Side-chain changes in a minibinder against a putative phage associated protein

The target is a putative phage associated protein from Pseudomonadota, possibly a single domain of it.

Target sequence: MIDGQPITLGGREFVAPPVPFSCMRRFADVFEGRATPTVEVMADIVFAALKRNYPDLDQKVFEDECLDVGNLNLAFRAVMQASSAREAAPSGEA

Starting binder sequence: SDEEAIEEMFELLREAAEIAKEKNEKAYEVVEEQLDALEKYREGRMGARFFIALAQGGILNDLKLIQSKTGIDLSKVIELVEKVIEIMKKMFQ

This is the structural model for those sequences.
């Protein structure tokens, strides 16, 4: 399990690891500050990060049973904090 | 200069935190998280991209949600955080 930020979503405990690089590439406009992430983008980012520690996590079940309007922002912040704690160099270039 | 911009961001966030503290404890905690992120940025422990994403997605949206759920006017707090984001974007560009 990758070290990260502990969070509780929908009564289930998770350790939120850093975002995967593929997620940073997919949402480069968000991570380069050109776009504000929508609710859907934030949920996708959170799920992509959690999938690293919970490979059997189903996205629909996660979004229906764990994530909701009340905790999405907290979950997103936890993933951003976990990502910054791992960061030695923030650029995504090869 | 970058040092002047960083100090301006601290001043804006401290003002936002003072206003939020008088209005709503949860909003205060959210702003304090952004202040902590700015300190990490100054220490080289957080990059501008994660600072901006945290603020735009996590912090601003939570402040707006708190305002919506409670009816408490957080518009000044939100405005101050938006100013901080714009300063960081200019430094990053």
């Amino acid at each position: 399990m990758i070290d990260g930020q502990p969070i509780t979503l929908g009564g289930r405990e998770f350790v939120a690891p850093p975002v995967p690089f593929s997620c940073m590439r997919r949402f480069a406009d968000v991570f380069e500050g050109r776009a504000t992430p929508t609710v859907e983008v934030m949920a996708d980012i959170v799920f992509a990060a959690l999938k690293r520690n919970y490979p059997d996590l189903d996205q629909k079940v996660f979004e229906d049973e764990c994530l909701d309007v009340g905790n999405l922002n907290l979950a997103f912040r936890a993933v951003m904090q976990a990502s910054s704690a791992r960061e030695a160099a923030p650029s995504g270039e090869a | 200069s970058d040092e002047e911009a960083i100090e301006e961001m601290f001043e804006l966030l401290r003002e936002a935190a003072e206003i939020a503290k008088e209005k709503n404890e949860k909003a205060y905690e959210v702003v304090e998280e952004q202040l902590d992120a700015l300190e990490k940025y100054r220490e080289g422990r957080m990059g501008a991209r994660f600072f901006i994403a945290l603020a735009q997605g996590g912090i601003l949206n939570d402040l707006k949600l708190i305002q919506s759920k409670t009816g408490i006017d957080l518009s000044k707090v939100i405005e101050l955080v938006e100013k901080v984001i714009e300063i960081m974007k200019k430094m990053f560009q």

Nothing here is measured: all structures and effects on binding are computed.

The first mutant carries R49I and F50T in helix 3 of the binder, and the predicted outcome is a large loss of binding. In the starting design, both residues rest on target M24, and F50 also reaches F31, S83, S84 and E87. The mutant cannot be placed reliably on the target. Threonine is probably too small and polar to replace a ring with so many partners, although R49I may share the blame.

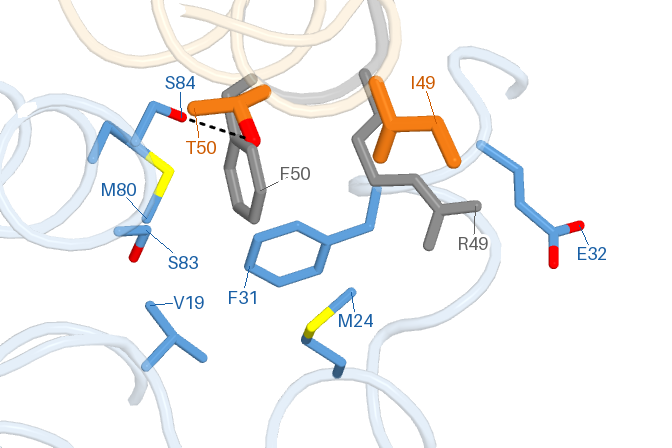
Binder mutations F50T and R49I near target M24, F31, S83 and S84, with old side chains gray, new ones orange and target residues blue. These views use one predicted model apiece and draw its polar contacts as dashes; a bond that most other predictions lack is treated as absent in the text.

With R49L and G58Y, the modelled interface is far worse than that of the incumbent, the best design so far. Binder G58, in helix 3, hydrogen-bonds through its backbone to target R77. No dependable complex emerges, perhaps because a backbone lying this close leaves no room for tyrosine.

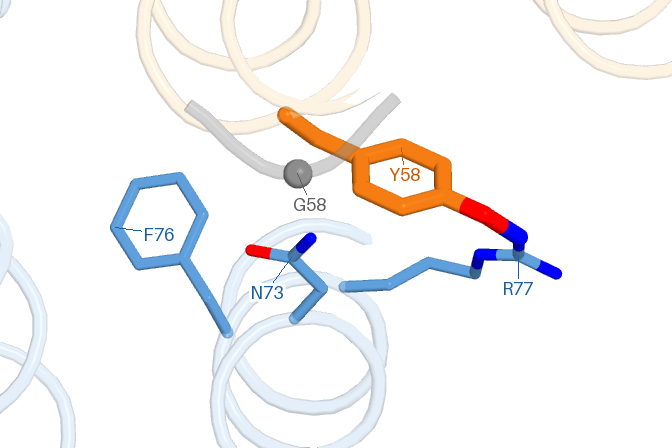
G58Y beside target N73, F76 and R77.

G58L with N61Y makes for a much worse predicted binder. N61, a turn further along helix 3, only grazes target M42 and N73, and the mutant's position is unresolved. Crowding at 58 would explain both this result and the previous one, though neither isolates it.

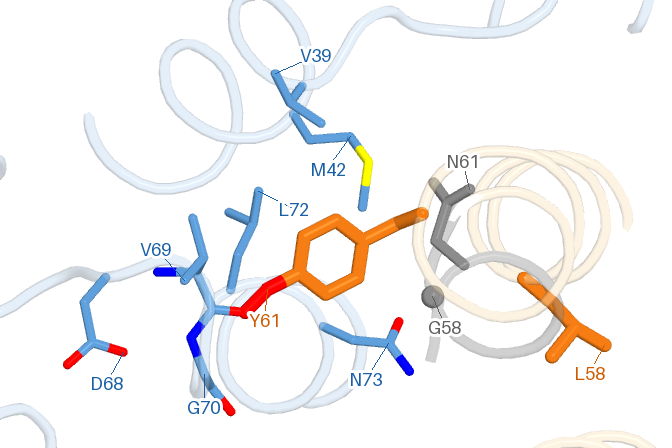
N61Y and G58L near target V39, M42, V69 and N73.

As a variant of the incumbent, R49W with F50M is expected to bind far more weakly. Both side chains are hydrophobic, yet no convincing arrangement replaces the old packing on target M24 and F31. Flexible methionine may be a poor substitute for a flat ring, or tryptophan may not fit at 49.

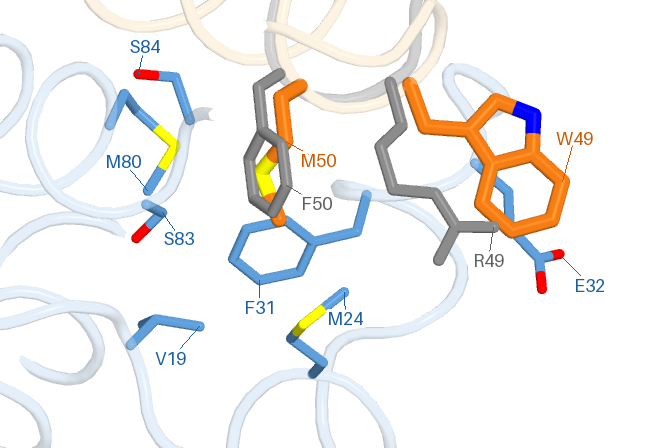
F50M and R49W near target V19, M24, F31 and S83.

The computed outcome of G47P with D62E is a large gain in binding. In the loop before helix 3, proline exchanges glycine's backbone hydrogen bond to target E87 for packing on S84 and E87. In helix 3, residue 62 gives up its salt bridge to target R77 but adds a hydrogen bond to its packing on N73, while binder L54 leaves target Q81. A stiffer loop or glutamate's longer reach could be responsible. This mutant becomes the incumbent.

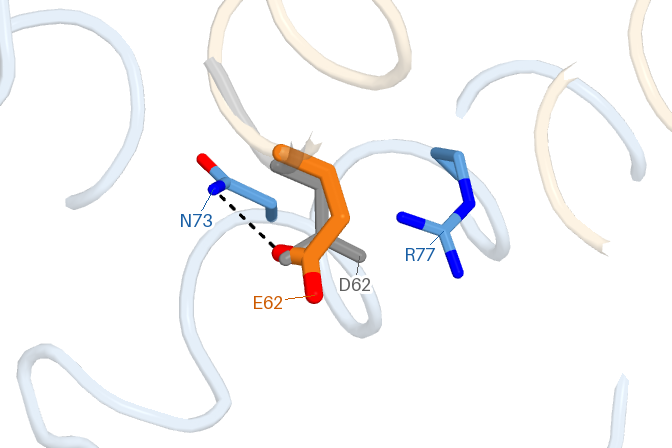
D62E with target N73 and R77.

The predicted interface for R49L with L54I is much poorer than the incumbent's. R49 now only brushes the target, whereas L54, in helix 3, lies against target R77 and M80. The mutant has no trustworthy placement. Isoleucine branches next to the backbone and may fit badly here, but every mutant lacking R49 has also fared poorly.

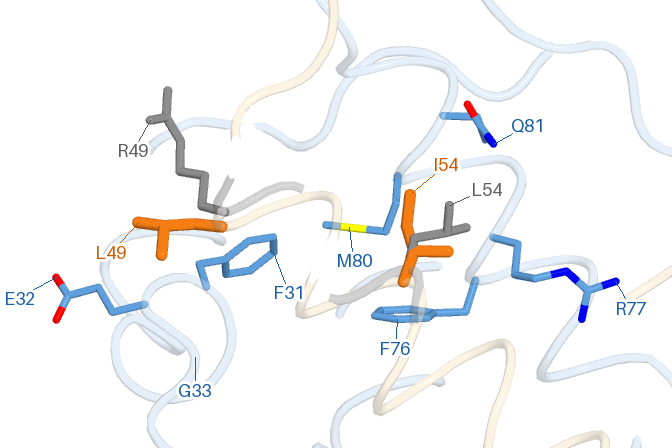
L54I and R49L near target F31, R77, M80 and Q81.

K40N with Q56I makes for an essentially unchanged binder in the prediction. In helix 2, residue 40 loses its hydrogen bond to target Q81 and just reaches S84. In helix 3, residue 56 extends its packing from target T36 to G33 and A35. Binder R45 and R49 gain contacts as P47 and A53 lose some. These changes may cancel, and the incumbent stays.

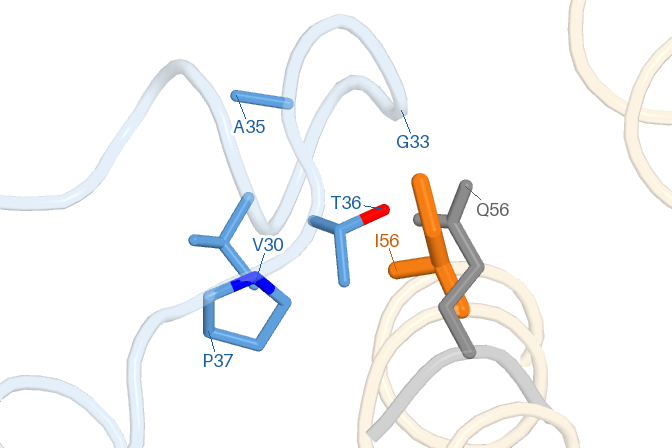
Q56I beside target G33, A35 and T36.

L54S with E62H is predicted to be a far weaker binder than the incumbent. Serine keeps contact with target M80 but not R77. Histidine still packs on target N73, although its hydrogen bond goes to R77 instead. Binder Q56 and G57 gain hydrogen bonds, while F50 loses target V19 and A53 loses M80. The new polar contacts apparently cannot make up for thinner hydrophobic packing.

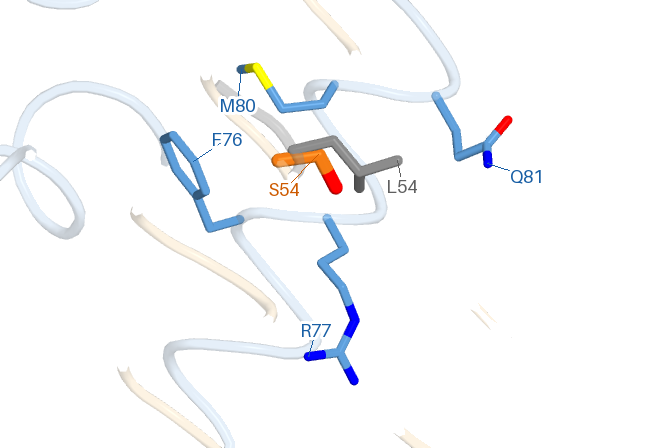
L54S near target F76, R77, M80 and Q81.

The modelled outcome of K40A with L65A is a large loss of binding. Lysine's hydrogen bond to target Q81 disappears, as does the light contact of L65, in helix 3, with V69 and N73. Neither alanine holds a contact, and the binder also loses P47 on E87, A53 on M80 and the G58 bond to R77. Since the Q81 bond was lost without net cost in the K40N mutant, this wider loosening may matter more.

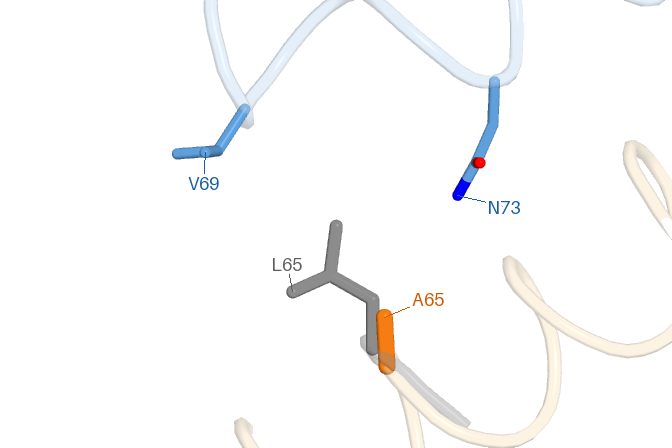
L65A near target V69 and N73.

For K40S with E62M, the computed interface falls far below the incumbent's. Serine is too short to copy lysine's reach to target Q81, and methionine lacks the carboxylate with which E62 bonds to N73. Removing both polar links together may be why no reliable complex is found.

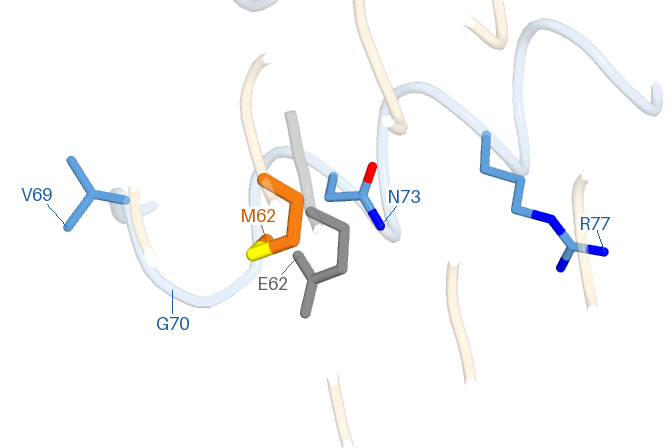
E62M near target V69, N73 and R77.

P47E with N61K makes for a better predicted binder. Glutamate gives up proline's packing on target S84 and E87 and makes no lasting contact. Lysine, where asparagine merely skimmed the surface, packs on target M42 and hydrogen-bonds to the backbone of P37. Binder R45 gains a backbone bond to target A85, and G57 and G58 bond to N73, while the A53–F76, Q56–T36 and G58–R77 contacts lapse. Lysine's long stem and terminal amine are the likelier source of the gain, though untested alone. Both mutations are carried forward.

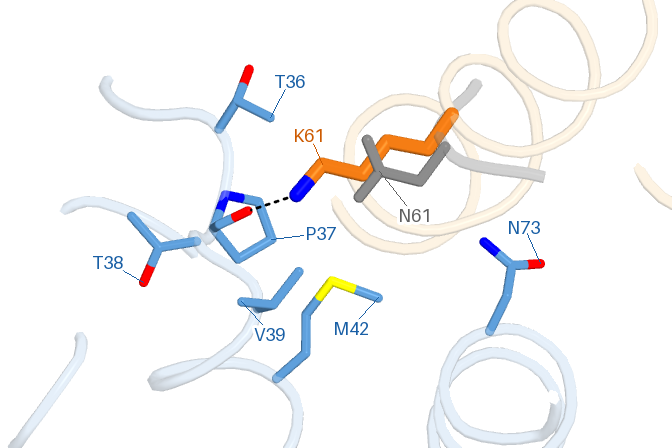
N61K among target T36, P37, V39 and M42.

F50Y with A53P is expected to bind more strongly than the incumbent. Tyrosine preserves the ring against target M24, F31 and S83, trading V19 for S84. In helix 3, residue 53 keeps target M80 and exchanges F31 for V30 and F76. Binder Q56 regains T36 and L54 shifts from R77 to Q81, while hydrogen bonds from binder E33 to Q81 and G57 to N73 are lost. Proline often disrupts helices, but here its compact ring may fill a hydrophobic recess. This mutant is the new incumbent.

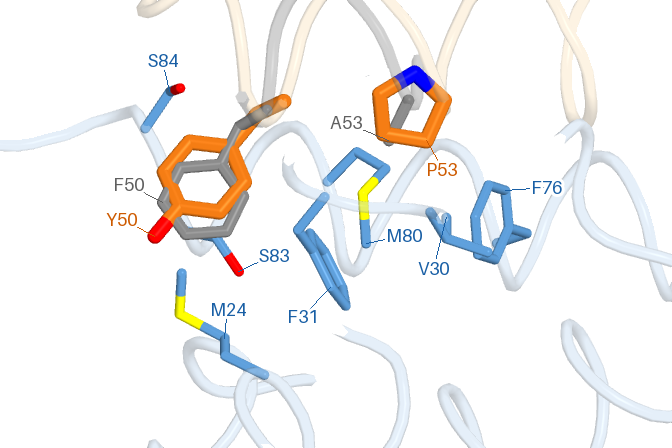
F50Y and A53P against target M24, V30, F31, F76 and M80.

The predicted outcome of K40F with I52L is a severe loss of binding. Phenylalanine cannot supply the hydrogen bond to target Q81, while I52, in helix 3, has only a glancing contact with target G33. The mutant's placement is uncertain, and these few contacts do not explain so large a drop.

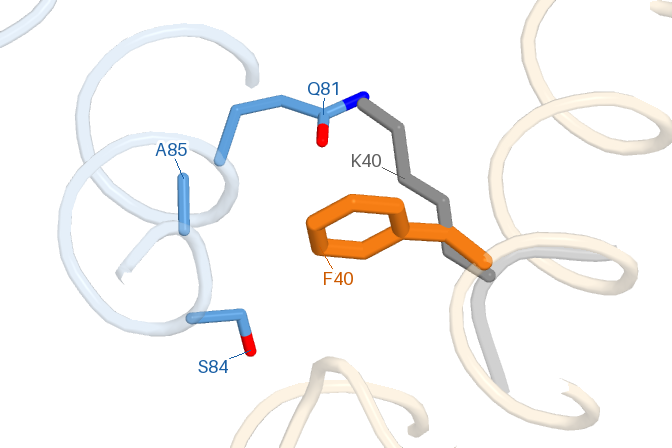
K40F laid onto the incumbent's pose, near target Q81, S84 and A85.

With E47K and G58N, the modelled interface is far inferior to the incumbent's. In the current complex, E47 bonds to target S84 and G58 again to R77, both through the backbone. The mutant yields no credible complex. Charge reversal at 47 may contribute, but aromatic, aliphatic and polar replacements of G58 have now all accompanied large losses, which suggests a lack of space.

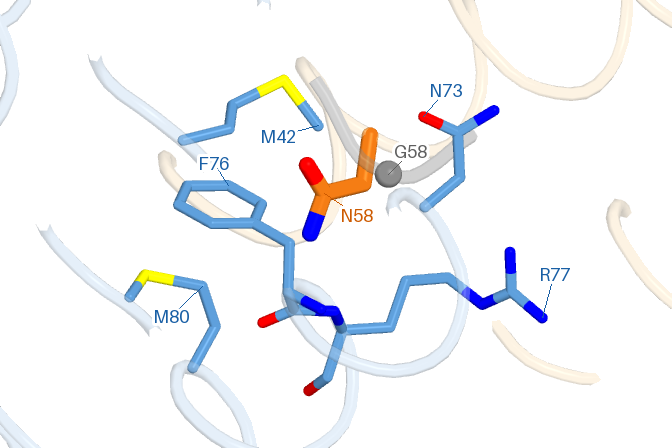
G58N laid onto the incumbent's pose, near target N73, F76 and R77.

E18R with Y41F makes for a binder of about the same predicted strength. These positions, in helices 1 and 2, have no persistent target contact before or after, which probably explains the tolerance. Neither mutation is kept.

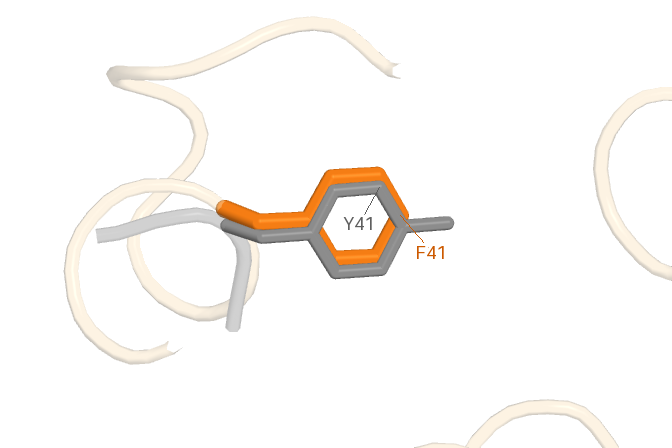
Y41F, with no target residue close enough to be drawn.

As a variant of the incumbent, L54T with E62Y is a much weaker binder in the model. Threonine touches target R77 in place of M80 and Q81. Tyrosine packs on N73 without glutamate's hydrogen bond. Binder E33 also loses its packing on R77, and K40 its bond to Q81. The result fits a preference for leucine's shape at 54, a carboxylate at 62, or both.

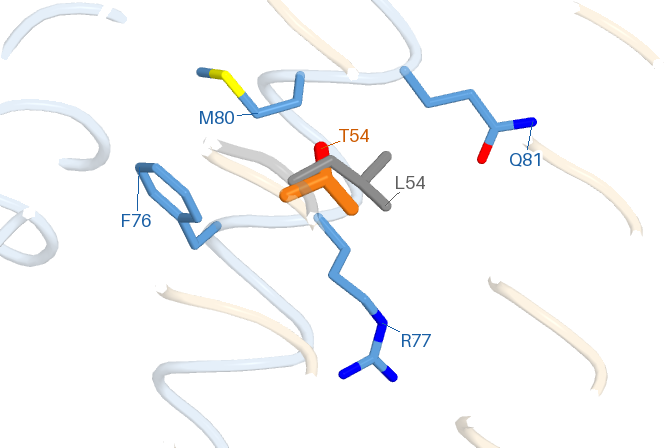
L54T near target F76, R77, M80 and Q81.

The computed outcome of P53E with L65F is a large loss of binding. P53 sits against target V30, F76 and M80, whereas L65 hardly meets V69 and N73. The mutant has no well-supported position, plausibly because burying a charge among hydrophobic residues is costly, although the bulkier F65 may also interfere.

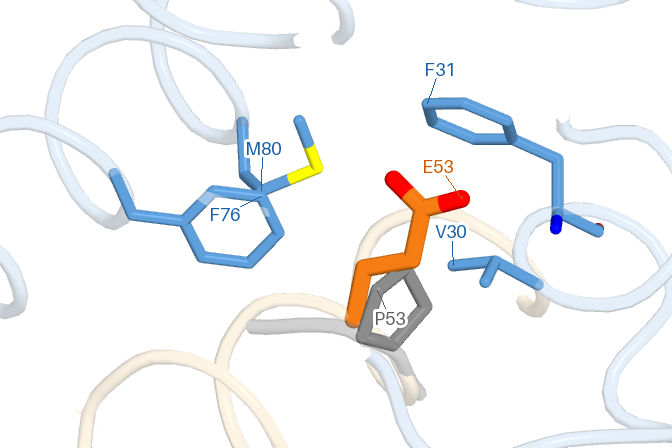
P53E laid onto the incumbent's pose, near target V30, F31, F76 and M80.

The best design overall is therefore the incumbent established by F50Y and A53P, which differs from the start by G47E, F50Y, A53P, N61K and D62E. Its interface is modelled with confidence, and it is predicted to bind far better than the starting design.

Final binder sequence: SDEEAIEEMFELLREAAEIAKEKNEKAYEVVEEQLDALEKYREGRMEARYFIPLAQGGILKELKLIQSKTGIDLSKVIELVEKVIEIMKKMFQ

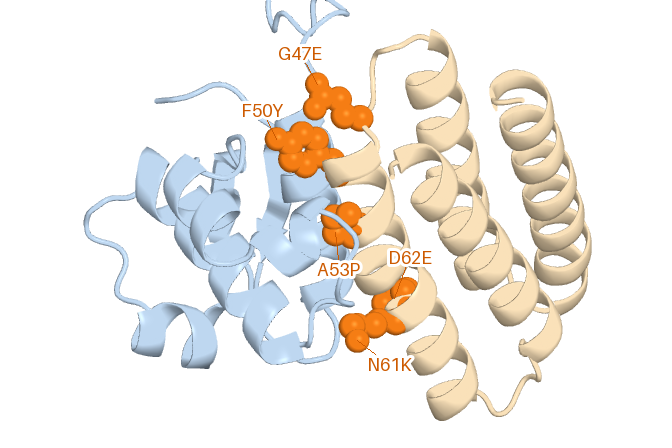
The final complex, with the target pale blue, the binder pale orange and side chains that differ from the start as orange spheres.

The predictions favor a binder whose helix 3 carries most of the interface, with an aromatic ring at 50 against target M24 and F31, a compact nonpolar residue at 53 against V30, F76 and M80, and leucine at 54 on M80 and Q81. Glycine at 58 lets the backbone approach target R77, on which binder I59 packs and with which binder E33 forms a salt bridge. Around this core, they favor lysine at 61 for target P37 and M42, glutamate at 62 for N73, and retention of K40 for Q81. Binder positions 47 and 56 appear more permissive, as do 18 and 41 outside the interface.

Because every mutation came paired with another, these preferences are inferences. They argue against adding a side chain at binder position 58, removing the ring at 50, placing a charge at 53, shortening or reshaping L54, and giving up the carboxylate at 62. Binder R49 and L65 are also best left alone, since despite their sparse contacts every mutant that replaces either is predicted to bind far worse.